# Replacements in an antibody Fv modelled against a CsoR family regulator

The target is a CsoR family transcriptional regulator from Bacillota: MEHMNHDMHKHTHRENQEIIDLINRLNRLEGQVRGIKTMVESDVYCDDILIQVAAVKSALDAFASQLFAQHIKTCVVRDIQAGKAEIVDELMTTVKRLTR

The starting Fv, numbered sequentially along VH and along VL, is: VH: DVQLQESGPSLVKPSQTLSLTCSVTGDSITNGLWSWIRKFPGNRLEYMGYVDFSGGTYYNPSLKSRISITRDTSKNQYYLDLNSVTTEDTATYYCANSLGDYWGQGTLVTVSA VL: DIVLTQSPATLSVTPGNSVSLSCRASQSIRKALHWYQQKSHESPRLLIKAASERESGIPSRFSGSGSGTDFTLSINSVETEDFGMYFCQQLRSRPSTFGGGTKLEIK

The predicted pose of the binder on its target:
């Protein structure tokens, strides 16, 4: 007897291209952090290091926003349509964590 | 993959403003710091300044009264304006990210009457 | 401003031989020095960061050393594609400054 294998993740769905885009953003962030490490090790002008740190924080915020938008478009919409409104409370908790 | 390309006039008259555009693809200009560097005849390089992720700037003091670096995030472009140019401003102008790992191909600007 | 003095101004070499290029700073820049290669009609290419850290994709025949005021870029077994200009840049003090360059040419 054949069985259909359903592996449904109710909280997160991502297309292959969207995953590739997210990974590319993370790869660029890794390069930026590695650049900061090199700047600290070589004793680059301190304010230049701090400005690069601020740039990484801004880029990481942009990454989080992209991931958050994908989560809303997929898992949150699905849960609301299924009558699982508690997902909104989960979202608000996440927003608090991202902005602290 | 990040790519930068300079554009603008190749000839500017003395006392005018030199204006260049850097078009960035493969990343948002809000995700880093973006610089202008120029190379004079005779292979002397000069760091001119940058615009940061929030629109703040740094300018080489040698150019402070004449230089402006701005951006347009909706076009993913940043700009160089250099006022009151003389023939001594003749150079190849490059845009680059401030980490130095991505450079444009450069554009030669000649300042001549 | 910190002055970087590169020597020699021109270096002639037969492919296969090894060379060393010098960059000397007017005051200590610790290890805050980058090396760039610029071939004819091309943009600068970052080779070495922080005096000794090779950039991703750069062949292992390139290496950098030094700290303080005296820095060296070494090219082991020069290849024909290595000919061109080499610049150092200091990032210790504002404004950031460059050396005058060394031209590596075929002997």
């Amino acid at each position: 007897m054949e069985h259909m294998n359903h592996d449904m993740h109710k909280h997160t769905h991502r297309e292959n291209q969207e995953i590739i885009d997210l990974i590319n953003r993370l790869n660029r962030l890794e390069g930026q952090v590695r650049g900061i490490k090199t700047m600290v090790e070589s004793d680059v002008y301190c304010d230049d290091i701090l400005i690069q740190v601020a740039a990484v924080k801004s880029a990481l915020d942009a990454f989080a926003s992209q991931l958050f938008a994908q989560h809303i478009k997929t898992c949150v919409v699905r849960d609301i349509q299924a009558g699982k409104a508690e997902i909104v409370d989960e979202l608000m908790t996440t927003v608090k964590r991202l902005t602290r | 993959d990040v790519q930068l390309q300079e554009s603008g006039p190749s000839l500017v008259k003395p006392s005018q403003t030199l204006s260049l555009t850097c078009s960035v693809t493969g990343d948002s200009i809000t995700n880093g710091l973006w610089s202008w560097i120029r190379k004079f005849p005779g292979n002397r390089l000069e760091y001119m300044g940058y615009v940061d992720f929030s629109g703040g700037t740094y300018y080489n003091p040698s150019l402070k009264s004449r230089i402006s670096i701005t951006r347009d995030t909706s076009k993913n472009q940043y700009y160089l304006d250099l006022n009151s140019v003389t023939t001594e401003d003749t150079a190849t102008y490059y845009c680059a990210n401030s980490l130095g790992d991505y450079w444009g191909q450069g554009t030669l600007v000649t300042v001549s009457a | 401003d910190i002055v970087l003095t590169q020597s020699p101004a021109t270096l002639s070499v037969t492919p296969g031989n090894s060379v060393s290029l010098s960059c000397r700073a007017s005051q200590s820049i610790r290890k805050a020095l980058h090396w760039y290669q610029q071939k004819s009609h091309e943009s600068p290419r970052l080779l070495i960061k922080a005096a000794s850290e090779r950039e991703s994709g750069i062949p292992s025949r390139f290496s950098g050393s030094g700290s303080g005021t005296d820095f060296t870029l070494s090219i082991n077994s020069v290849e024909t594609e290595d000919f061109g200009m080499y610049f150092c840049q200091q990032l210790r003090s504002r404004p950031s400054t460059f050396g005058g360059g060394t031209k590596l040419e075929i002997k």

All structures and binding outcomes here are computed, and none is measured.

1. VL E53R, in CDR-L2, leaves computed binding about level. The glutamate hydrogen-bonds to target T38 and rests against it, but lies near the like-charged target E41. Arginine forms a salt bridge with E41 and keeps touching T38, as VL K49 now does too. Losing the hydrogen bond may offset the better charge pairing. The starting design remains the running best.

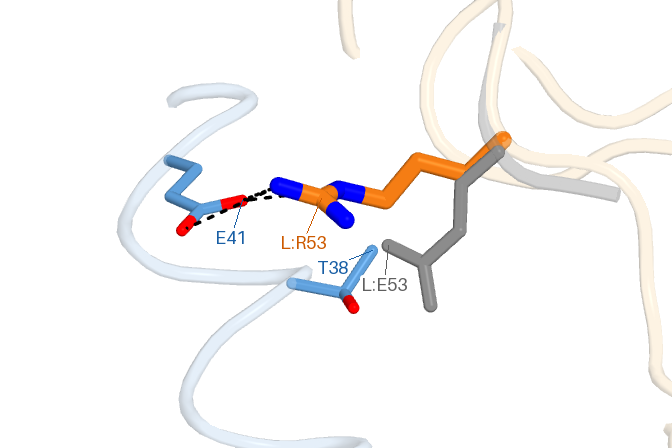
VL E53R beside target T38 and E41, with the old side chain gray, the new one orange and target residues blue. Each close-up shows one of several predicted models, with close polar atoms joined by dashes; some don't hold up in repeat predictions, and the text doesn't count them.

2. Combining VH L99H in CDR-H3 with VL E53D gives a variant that underperforms in silico. The leucine lies against target Q52; histidine is more polar, while aspartate shortens the side chain that reaches target T38. The complex cannot be modelled reliably, so the new contacts are unknown, and neither replacement is kept.

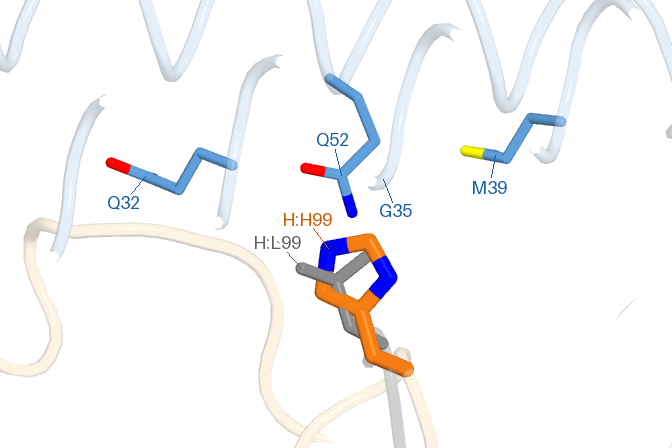
VH L99H with target Q32, G35, M39 and Q52.

3. With VH L33I in CDR-H1 and VL R94G in CDR-L3, computed binding goes down sharply. The leucine contacts target I51, and the arginine lies on target Y45 while forming salt bridges with target D47 and D48. No trustworthy structure emerges. Stripping the arginine from this acidic patch is a plausible cause, though it is not tested alone. Both replacements are dropped.

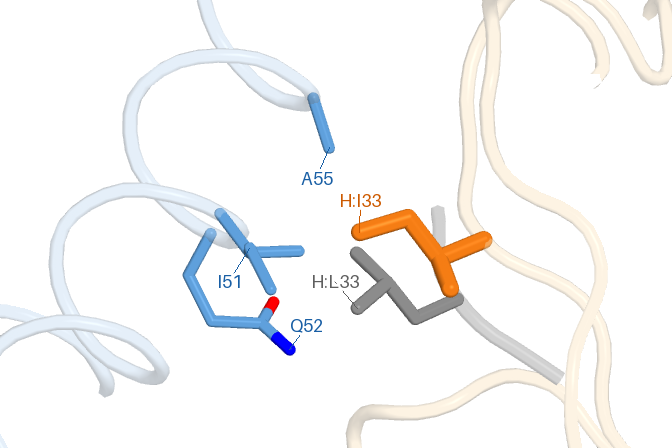
VH L33I with target I51, Q52 and A55.

4. The CDR-H1 pair VH D27Y and VH N31D is predicted to bind better. Tyrosine gives up the aspartate's salt bridge with target R28 but still lies against that arginine. VH D31 keeps the backbone hydrogen bond to target Q32 and the contact with target A59, and adds a salt bridge with target R25. VH V2 also meets R28, and VH Y50 meets target I51. Either replacement could account for the gain, and both enter the new running best.

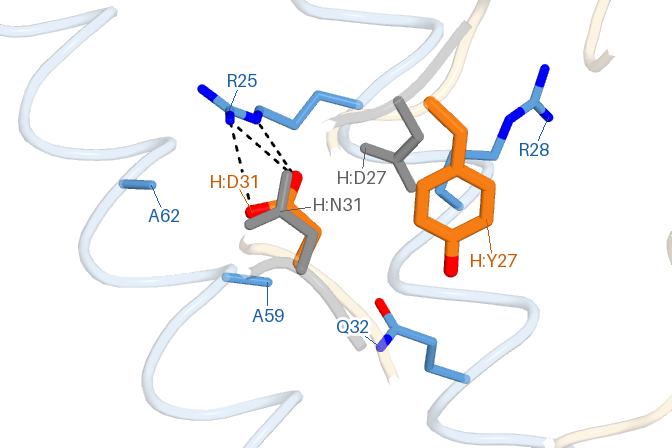
VH N31D and D27Y with target R25, R28, Q32, A59 and A62.

5. VH F53Y, in CDR-H2, makes little difference by the score. Both rings cover target A54, A55 and S58, small residues that leave room for an aromatic group. The added hydroxyl gains no hydrogen bond, and VH Y50 loses its contact with target I51. Phenylalanine stays.

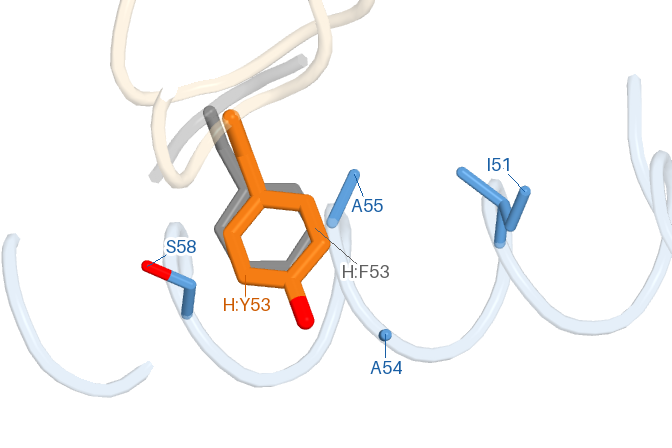
VH F53Y with target I51, A54, A55 and S58.

6. The variant carrying VH S28Y, in CDR-H1, outperforms the running best in silico. Serine only grazes target R25, whereas tyrosine lies against both R25 and target D21 and hydrogen-bonds to D21. VH Y27 gains contact with target Q32, while VH Y50 leaves target I51. The longer reach of a ring tipped with a hydroxyl probably explains the gain, and this variant becomes the running best.

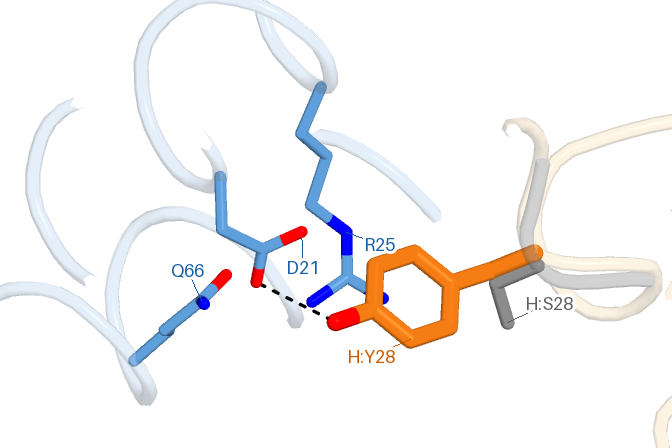
VH S28Y with target D21, R25 and Q66.

7. Repeating VH F53Y on this new background again leaves predicted binding essentially unchanged. The contacts with target A54, A55 and S58 persist, suggesting that the ring matters here and the hydroxyl adds little. The replacement is not kept.

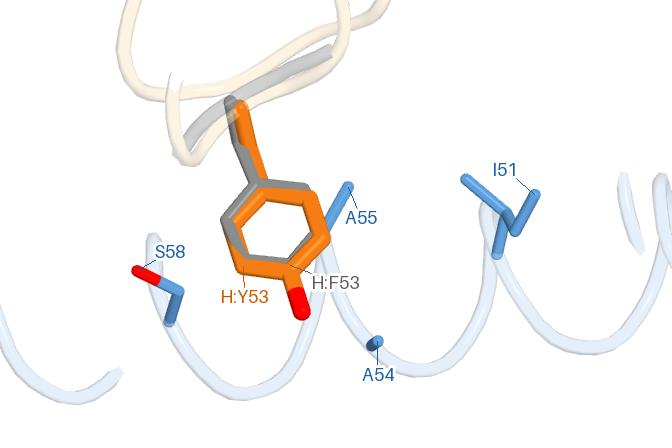
VH F53Y with target I51, A54, A55 and S58.

8. VH D31N together with VL E53M is far inferior by the score. Asparagine retains the contacts with target Q32 and A59 but loses the salt bridge with target R25, and nearby VH Y28 disengages from target D21. Methionine touches target T38, as does VL K49, but cannot replace the glutamate's hydrogen bond. The VH D31 charge may help hold CDR-H1 in place, although the VL replacement could share the blame. Neither is carried forward.

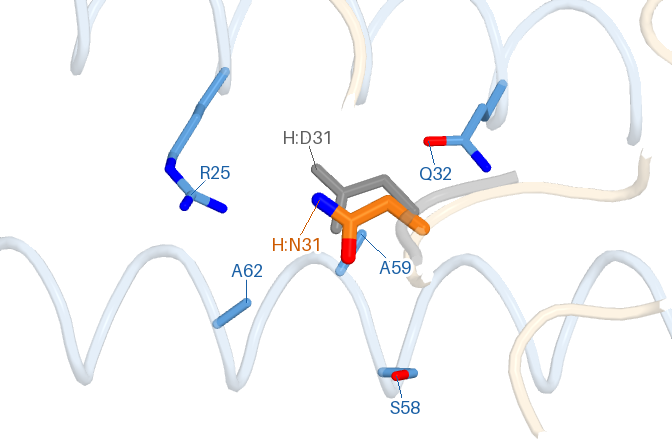
VH D31N with target R25, Q32, S58, A59 and A62.

9. For VL E53K, computed binding holds roughly steady. Lysine exchanges the hydrogen bond to target T38 for a salt bridge with target E41. As with arginine, relieving the like-charge pairing brings no net benefit, so the running best keeps its glutamate.

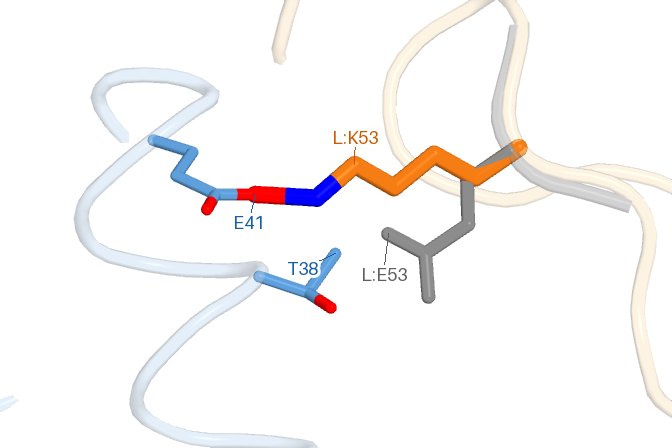
VL E53K with target T38 and E41.

10. The variant with VH L99E and VL E53P is predicted to bind worse. In the running best, the leucine spans target Q32 and Q52. Glutamate hydrogen-bonds to Q52 but leaves Q32, and VH Y27 loses its contact and hydrogen bond with Q32 as well. Proline has no lasting contact with the target. The loosening around Q32, the lost bond to target T38 or a strained CDR-L2 could each contribute, and the pair is set aside.

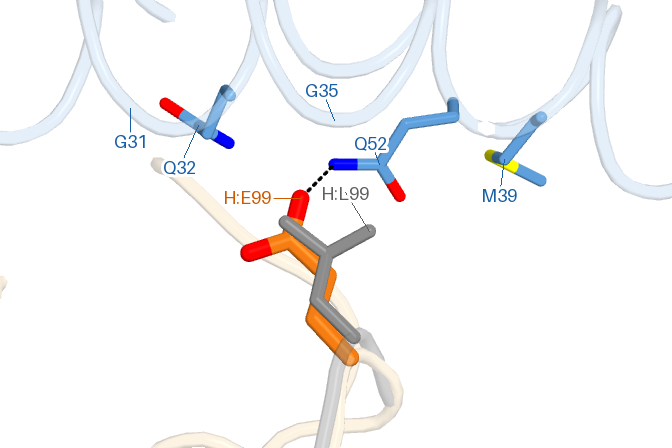
VH L99E with target G31, Q32, G35, M39 and Q52.

11. Computed binding goes down with VH G26S in CDR-H1 and VL L91I in CDR-L3. Serine preserves the backbone hydrogen bond to target R28, and isoleucine preserves both the contact with target V44 and the backbone hydrogen bond with target Y45. Only the packing of VH Y27 against target Q32 is lost, so the contacts do little to explain the decline. Neither replacement is retained.

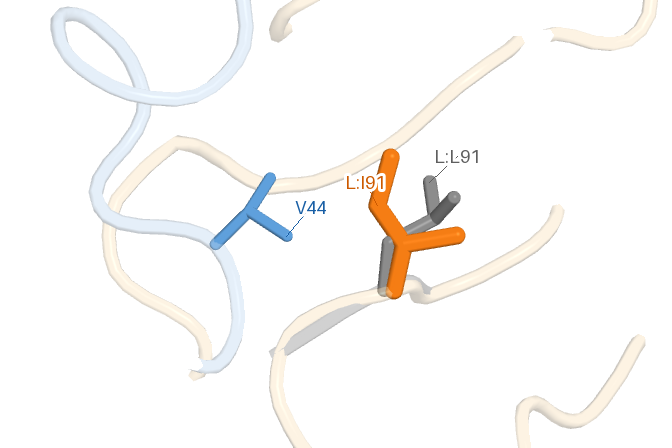
VL L91I with target V44.

12. VH L99M performs on a par with the running best in silico. Methionine keeps target Q32 and Q52 and also reaches target G35. VL E53 settles against target T38, while VH L33 loses contact with Q52. The site appears to accept either nonpolar side chain, and leucine stays.

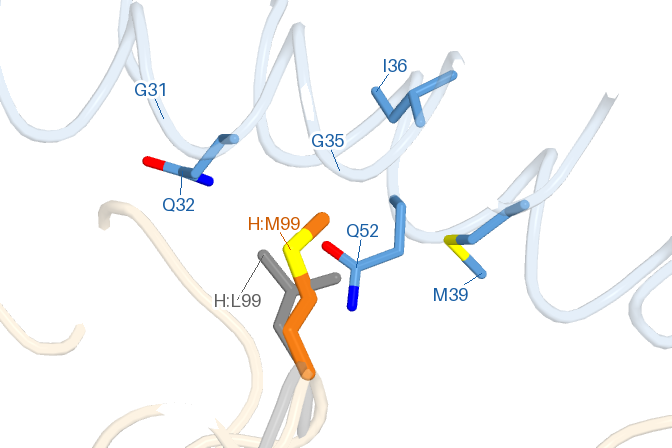
VH L99M with target G31, Q32, G35, I36, M39 and Q52.

13. Pairing VH L33I with VH Y50N in CDR-H2 has little effect on predicted binding. Isoleucine maintains the contacts with target I51 and Q52 and adds target A55. The tyrosine only brushes target D48 and I51, so little seems lost when asparagine makes no stable contact. This tolerance points toward VL R94G as the main problem in variant 3, although the backgrounds differ. The running best is unchanged.

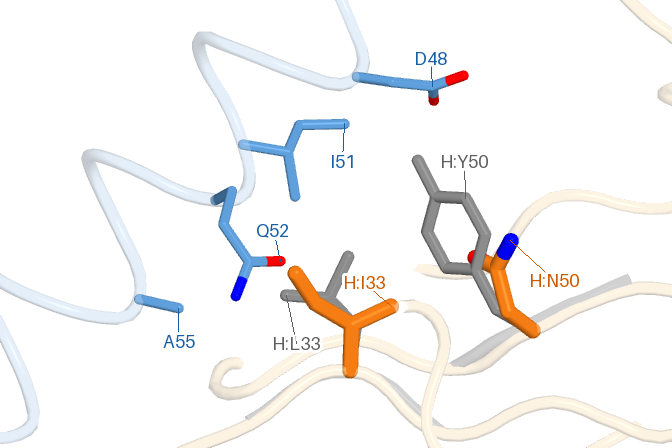
VH L33I and Y50N with target D48, I51, Q52 and A55.

14. VH D31F with VL E53T underperforms by a wide margin in silico. Phenylalanine keeps the backbone bond to target Q32 and spreads over target S58, A59 and A62, but forfeits the salt bridge with target R25. VH Y28 again leaves target D21, and VH V2 leaves target R28. Threonine makes no persistent contact, though VL K49 reaches target T38. The parallel with variant 8 suggests that extra packing cannot substitute for the VH D31 charge, but both variants also alter VL E53. The pair is discarded.

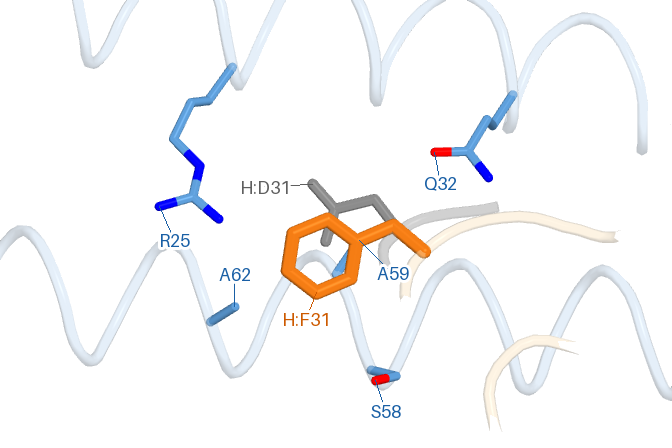
VH D31F with target R25, Q32, S58, A59 and A62.

15. The variant bearing VH L33H and VL E53H is inferior by the score. VH H33 keeps target I51 and Q52, adds target A55 and hydrogen-bonds to the I51 backbone. VL H53 hydrogen-bonds to target E41 instead of T38. These contacts do not explain the decline, though burying a polar ring against I51 may carry a cost. Neither replacement is kept.

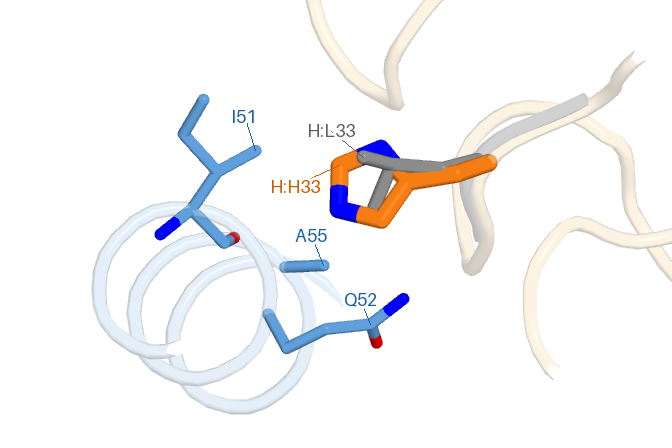
VH L33H with target I51, Q52 and A55.

The best design overall is variant 6, which carries VH D27Y, S28Y and N31D. It is predicted to bind far better than the start, with moderate confidence in the modelled interface.

Its sequence is: VH: DVQLQESGPSLVKPSQTLSLTCSVTGYYITDGLWSWIRKFPGNRLEYMGYVDFSGGTYYNPSLKSRISITRDTSKNQYYLDLNSVTTEDTATYYCANSLGDYWGQGTLVTVSA VL: DIVLTQSPATLSVTPGNSVSLSCRASQSIRKALHWYQQKSHESPRLLIKAASERESGIPSRFSGSGSGTDFTLSINSVETEDFGMYFCQQLRSRPSTFGGGTKLEIK

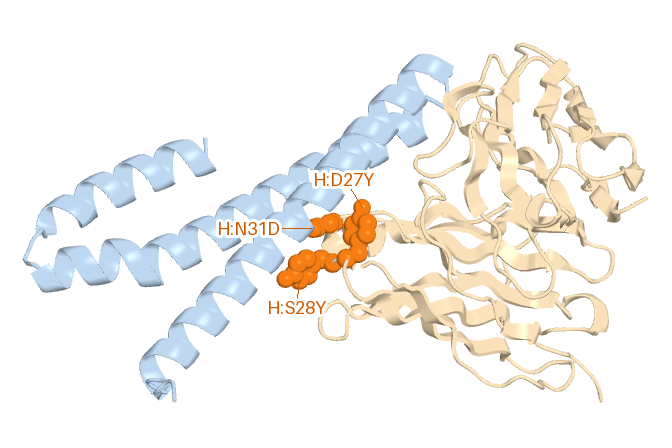
The final complex, with the target pale blue, the binder pale orange and side chains that differ from the start as orange spheres.

The predictions favor a CDR-H1 fitted to the target's helical stretch from D21 to Q32. Tyrosine at VH 28 reaches target D21 and R25, and has the clearest support because it is tested alone. Aspartate at VH 31 pairs with R25, and tyrosine at VH 27 covers target R28 and Q32. Nearby, the modelled interface accepts leucine or isoleucine at VH 33 against target I51, phenylalanine or tyrosine at VH 53 over target A54, A55 and S58, and leucine or methionine at VH 99 between target Q32 and Q52.

In VL, the favored design places R30 and R92 against target D43, and R94 against target D47 and D48. The backbones of VL K31, A32 and L91 bond to target S42 and Y45. Most of these positions are never varied, so their importance is inferred from contacts. VL 53 does about equally well with glutamate, arginine or lysine.

The predictions weigh most heavily against variants lacking the charge of VH D31 or VL R94. They also disfavor those with histidine at VH 33, histidine or glutamate at VH 99, or VH G26S with VL L91I. Each of these cautions rests on paired replacements, so the share due to any one residue remains uncertain.